An arginine stands on a helix of our target, a DUF393 domain-containing protein from an Acidobacteriota bacterium. Its positive charge borders a site of methionines, short strands and loops, and the binder facing it is a nanobody. Every structure and outcome here comes from computer prediction, with nothing measured at the bench.

Target sequence: MLLIAYDGECSLCIRRADWLKRQDTQAQLMLFPLQHPELVRMAPELAGRKLHGQVHGMDLTTREVFIAEELLRPLLRALPRWAWLTPFLLIPGLRSWIGRWFLSKT

Starting nanobody: EVQLVESGGGLVQTGDSLRLSCAASGSSLEIYLMAWFRQAPGKQRELVARVFDEDNIGYADFAKVRFTISRDTAKQTVYLQMSSLRPEDTAVYYCAVVTSKGTYWGQGTQVTVSS

Numbering runs sequentially along each chain rather than following an antibody scheme. Swaps are always in the binder, and each variant is compared with the reference, the best design so far.

Problem: What happens when glutamate 30 to aspartate in CDR1 accompanies threonine 103 to tyrosine in CDR3?

Solution: The variant is a far poorer predicted binder, with no reliable placement on the target. Glu30 forms a salt bridge with that arginine, target Arg41, and Thr103 hydrogen-bonds to the backbone of target Leu60. A shorter acid or a bulky ring could be responsible.

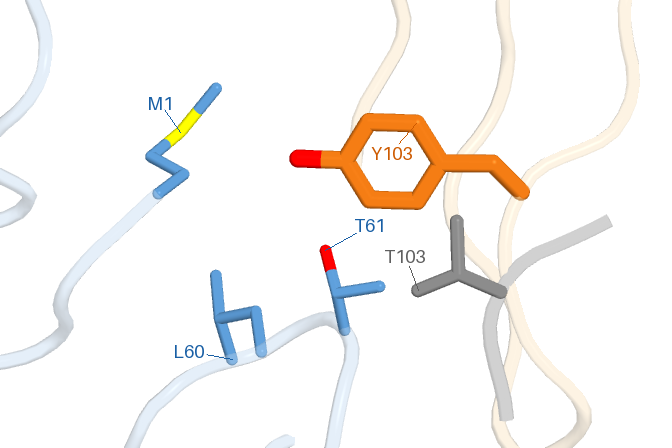
Threonine 103 to tyrosine, old side chain gray and new orange, with target Met1, Leu60 and Thr61 in blue. Only one of the repeated predictions is pictured each time, with dashes for its possible hydrogen bonds; the text counts only contacts that most of the models share.

Problem: How does phenylalanine 52 to tyrosine in CDR2 fare?

Solution: It is predicted to be damaging, and the binding geometry becomes uncertain. Phe52 nestles against target Met30, Phe32, His36, Glu38 and Met42, where an added hydroxyl may be awkward to bury.

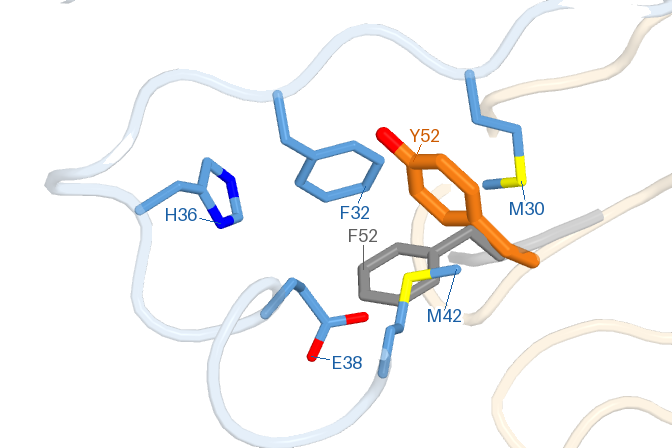
Phenylalanine 52 to tyrosine, with target Met30, Phe32, His36, Glu38 and Met42.

Problem: What about arginine 50 to histidine, also in CDR2?

Solution: We expect a much weaker binder. Arg50 lies against target Met1 and Met30 while hydrogen-bonding to the backbone of Ala27 and Leu29. Histidine probably lacks the reach, though the variant gives no dependable arrangement to inspect.

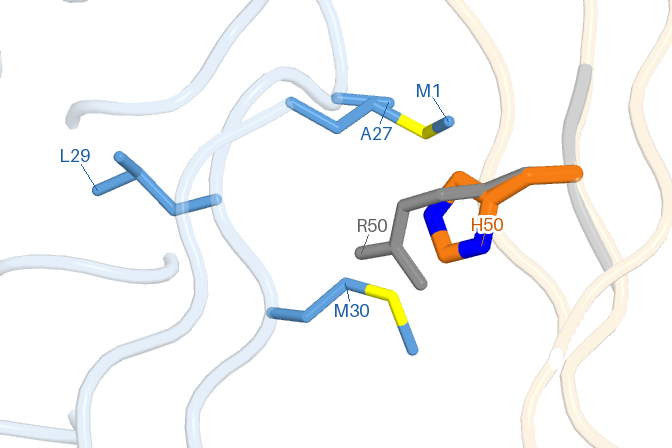
Arginine 50 to histidine, overlaid on the earlier pose, with target Met1, Ala27, Leu29 and Met30.

Problem: What follows from tyrosine 32 to glutamine in CDR1 plus phenylalanine 52 to histidine?

Solution: The pair is predicted to be severely damaging, leaving the complex ill-defined. Tyr32 covers target Arg41 and Met42 and hydrogen-bonds to the Arg41 backbone. Both replacements are smaller and more polar, which may suit Met42 poorly.

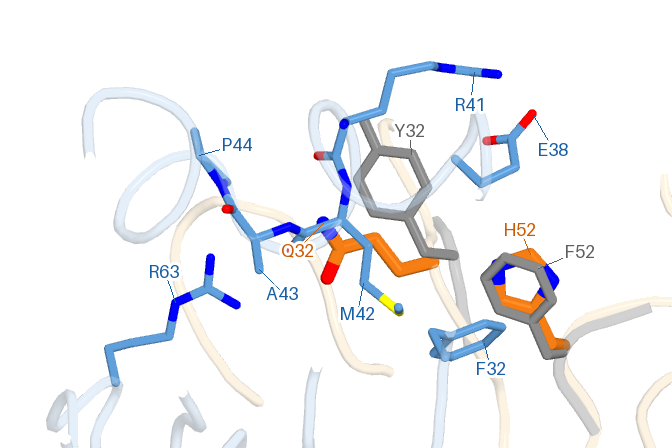
Tyrosine 32 to glutamine and phenylalanine 52 to histidine, overlaid on the earlier pose, with target Phe32, Glu38, Arg41 and Met42.

Problem: How does CDR1 take leucine 33 to glutamine?

Solution: This is a poorer predicted binder, without a trustworthy fit. Leu33 rests on target Met1 and Met30, greasy neighbours that probably offer an amide little.

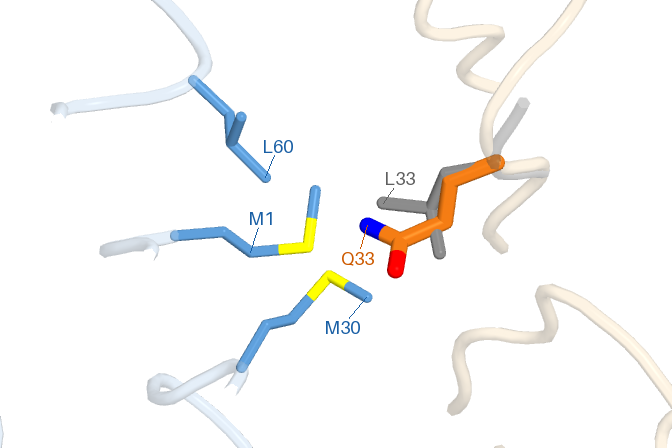
Leucine 33 to glutamine, overlaid on the earlier pose, with target Met1, Met30 and Leu60.

Problem: And leucine 33 to isoleucine?

Solution: The swap is predicted to be advantageous and joins the reference. Ile33 keeps target Met1 and Met30 and adds Met42, although binder Phe37 leaves Met1 and Phe52 leaves Met30. Branching nearer the backbone seems to fit this methionine cluster better.

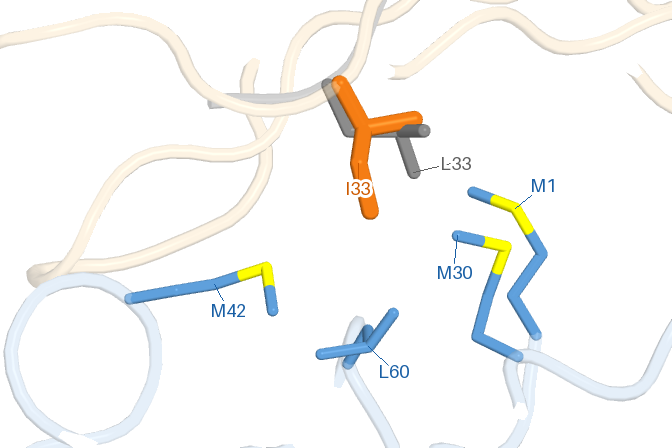
Leucine 33 to isoleucine, with target Met1, Met30, Met42 and Leu60.

Problem: What does threonine 99 to methionine do in CDR3?

Solution: It yields a poorer predicted binder. Both residues hydrogen-bond to target Arg63 through their backbone, so the contacts leave the decline unexplained.

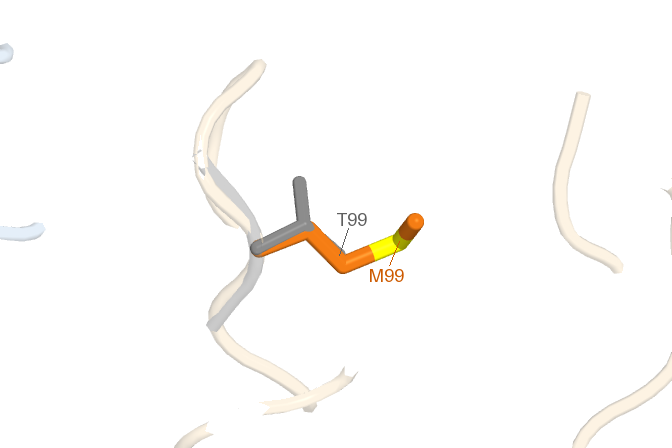
Threonine 99 to methionine, with no target residue near enough to draw.

Problem: How about threonine 99 to tyrosine?

Solution: A weaker binder is expected. The backbone bond to target Arg63 survives, but binder Ile33 loses target Met42 and binder Val98 loses target Leu60. The extra bulk may displace its neighbours.

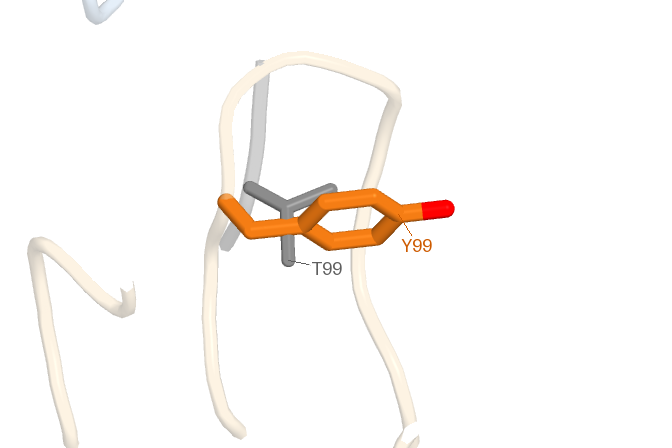
Threonine 99 to tyrosine, with no target residue within drawing range.

Problem: What comes of leucine 29 to glutamate in CDR1 with glycine 102 to serine in CDR3?

Solution: Together they make a better predicted binder, and both carry forward. Gly102 only grazes target Arg63, while Leu29, Glu29 and Ser102 have no lasting hold on the target. The contacts neither explain the gain nor single out a swap.

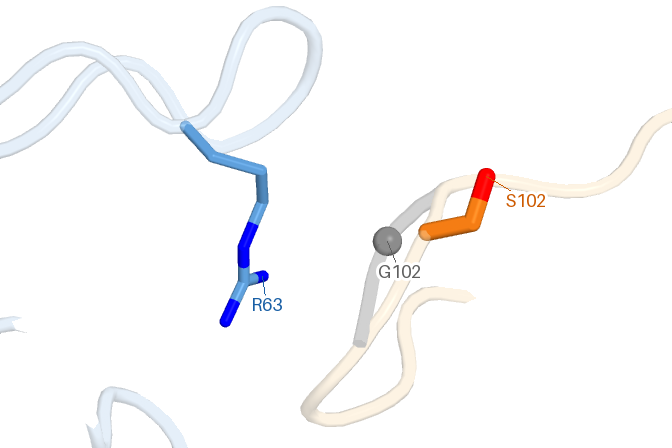
Glycine 102 to serine, with target Arg63.

Problem: What does tyrosine 32 to glutamine do alone?

Solution: It is predicted to be highly damaging. Gln32 preserves the bond to target Arg41's backbone and the contact with Met42, but stops packing against Arg41. Binder Phe52 and Ser100 also lose target His36 and Pro44, respectively, while binder Asn56 gains target Phe32. The ring apparently matters more than the hydrogen bond.

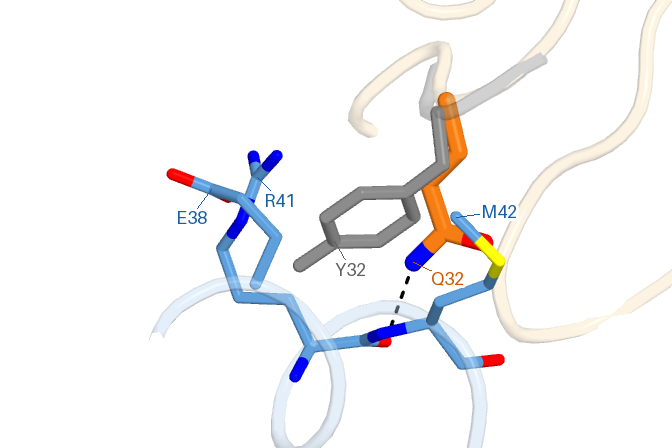
Tyrosine 32 to glutamine, with target Glu38, Arg41 and Met42.

Problem: Where does arginine 50 to glutamine lead?

Solution: To a far poorer predicted binder whose position is unresolved. Like histidine, glutamine can donate hydrogen bonds, but it is probably too short to stretch past the target's methionines to the Ala27 and Leu29 backbone.

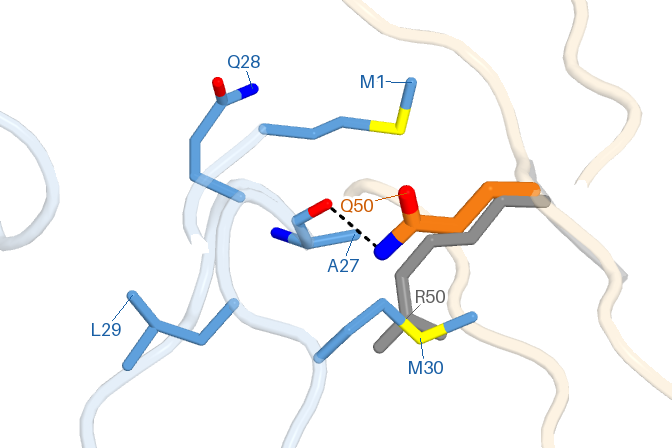
Arginine 50 to glutamine, with target Met1, Ala27, Gln28, Leu29 and Met30.

Problem: How does CDR2 respond to phenylalanine 52 to glycine with tyrosine 59 to leucine?

Solution: The variant is expected to be a much weaker binder. Gly52 gives up the ring's packing on target Phe32, His36, Glu38 and Met42, while Leu59 brushes target Ala27 as tyrosine does. Binder Glu30 loses its salt bridge, and binder Asp53 approaches the like-charged target Glu38. The missing ring is the likelier cause, though it is not isolated here.

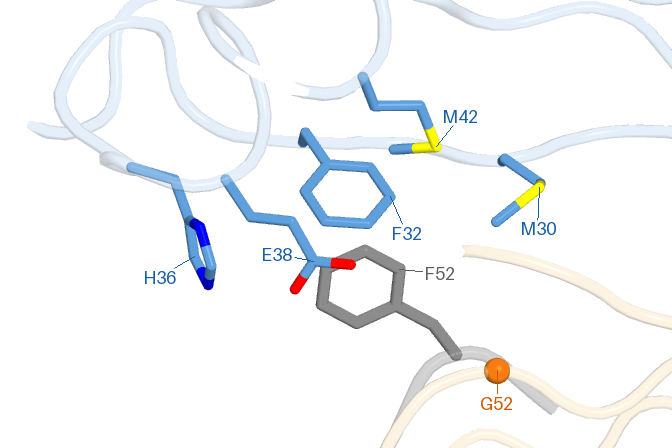
Phenylalanine 52 to glycine, with target Met30, Phe32, His36, Glu38 and Met42.

Problem: What if we now make isoleucine 33 to leucine?

Solution: The reversal is predicted to be damaging. Leu33 holds target Met1 and Met30 but drops Met42. Binder Phe37 regains Met1, and Phe52 trades His36 for Met30. This supports the idea that isoleucine's shape suits the cluster.

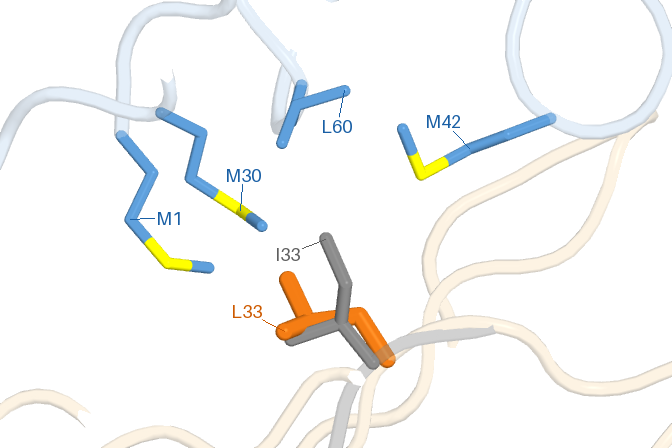
Isoleucine 33 to leucine, with target Met1, Met30, Met42 and Leu60.

Problem: What results from tyrosine 32 to histidine alongside serine 100 to threonine in CDR3?

Solution: We get a poorer predicted binder. His32 retains tyrosine's contacts. Thr100 keeps serine's packing on target Pro44 and backbone bond to Arg63, and adds a bond to the Arg41 backbone. Nothing in these contacts accounts for the loss, and either swap could cause it.

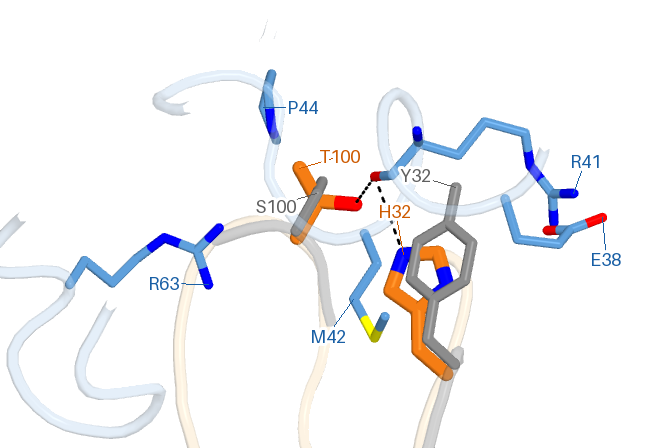
Tyrosine 32 to histidine and serine 100 to threonine, with target Glu38, Arg41, Met42, Pro44 and Arg63.

Problem: What is the effect of tyrosine 59 to tryptophan?

Solution: It is predicted to be tolerated, with essentially no change, so the reference stands. Trp59 skims target Thr25 as well as Ala27, probably too lightly to matter.

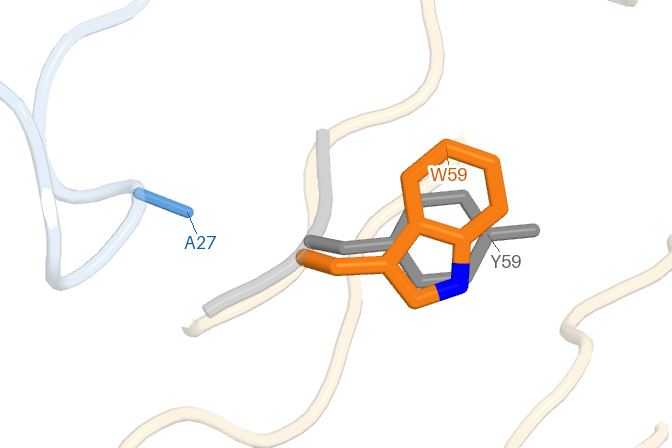
Tyrosine 59 to tryptophan, with target Ala27.

Problem: How does threonine 99 to isoleucine turn out?

Solution: A much weaker binder is expected. The backbone bond to target Arg63 disappears, leaving glancing contact with Met42 and Arg63, and binder Ser100 slips off target Pro44. As with methionine and tyrosine, a larger, greasier residue may disturb the loop's shape.

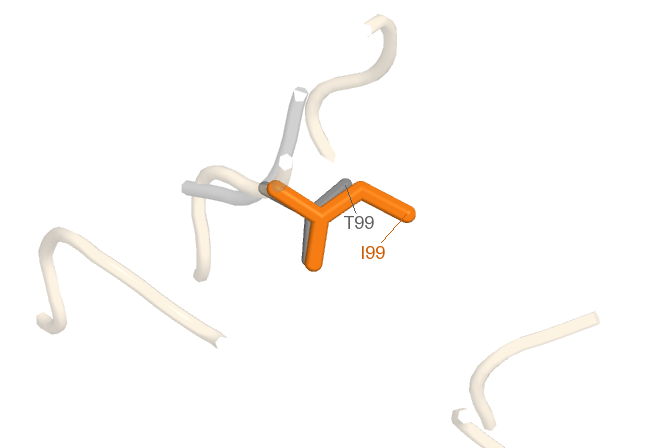
Threonine 99 to isoleucine, with no target residue close enough to show.

Problem: What about tyrosine 32 to phenylalanine?

Solution: This is a better predicted binder and becomes the reference. Binder Phe32 still packs against target Arg41 and Met42 but gives up the hydrogen bond. Since the glutamine and histidine variants keep that bond and fare worse, a nonpolar ring seems to be what counts.

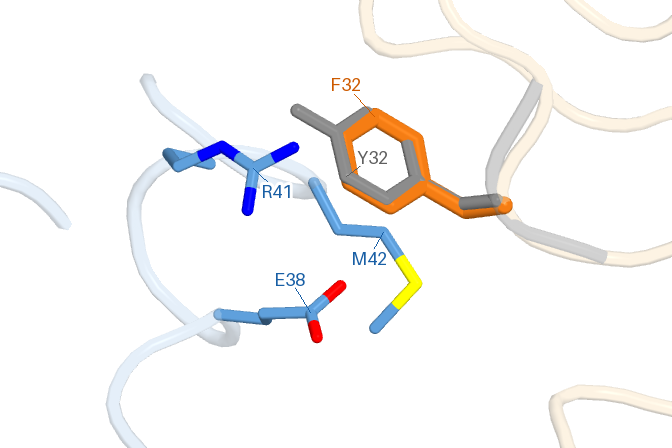
Tyrosine 32 to phenylalanine, with target Glu38, Arg41 and Met42.

The best design overall combines leucine 29 to glutamate, tyrosine 32 to phenylalanine, leucine 33 to isoleucine and glycine 102 to serine. It is a far better predicted binder than the start, with a confidently modelled interface.

Final nanobody: EVQLVESGGGLVQTGDSLRLSCAASGSSEEIFIMAWFRQAPGKQRELVARVFDEDNIGYADFAKVRFTISRDTAKQTVYLQMSSLRPEDTAVYYCAVVTSKSTYWGQGTQVTVSS

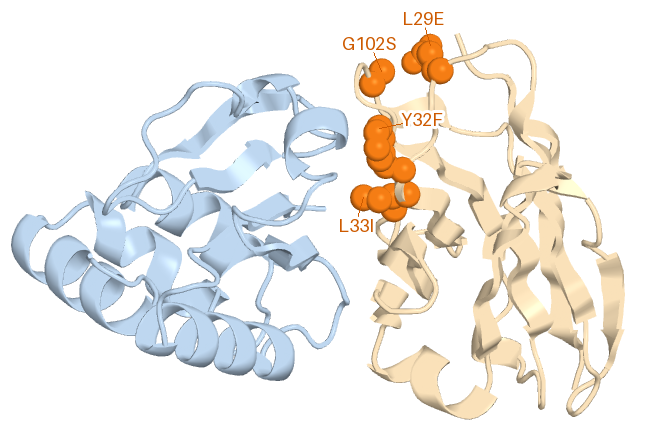
The final complex, target pale blue and binder pale orange, with changed side chains as orange spheres.

The predictions favor a nonpolar core gathered around target Met42: phenylalanine at binder position 32 against Arg41, isoleucine at 33 reaching across to Met30, and phenylalanine at 52 beside target Phe32 and His36. They also favor a long arginine at 50 to reach the target backbone at Ala27 and Leu29, and a small threonine at 99, where CDR3's backbone meets target Arg63.

Around that core, the modelled binder pairs Glu30 with target Arg41, Ser100 with Pro44, and Val98 and Thr103 with Leu60, though none of these binder positions is tested alone. Glu29 and Ser102 are favored as a pair for unclear reasons, and position 59 accepts either tyrosine or tryptophan. The predictions argue against polar replacements at 32, 33 and 52, shorter side chains at 50 and extra bulk at 99.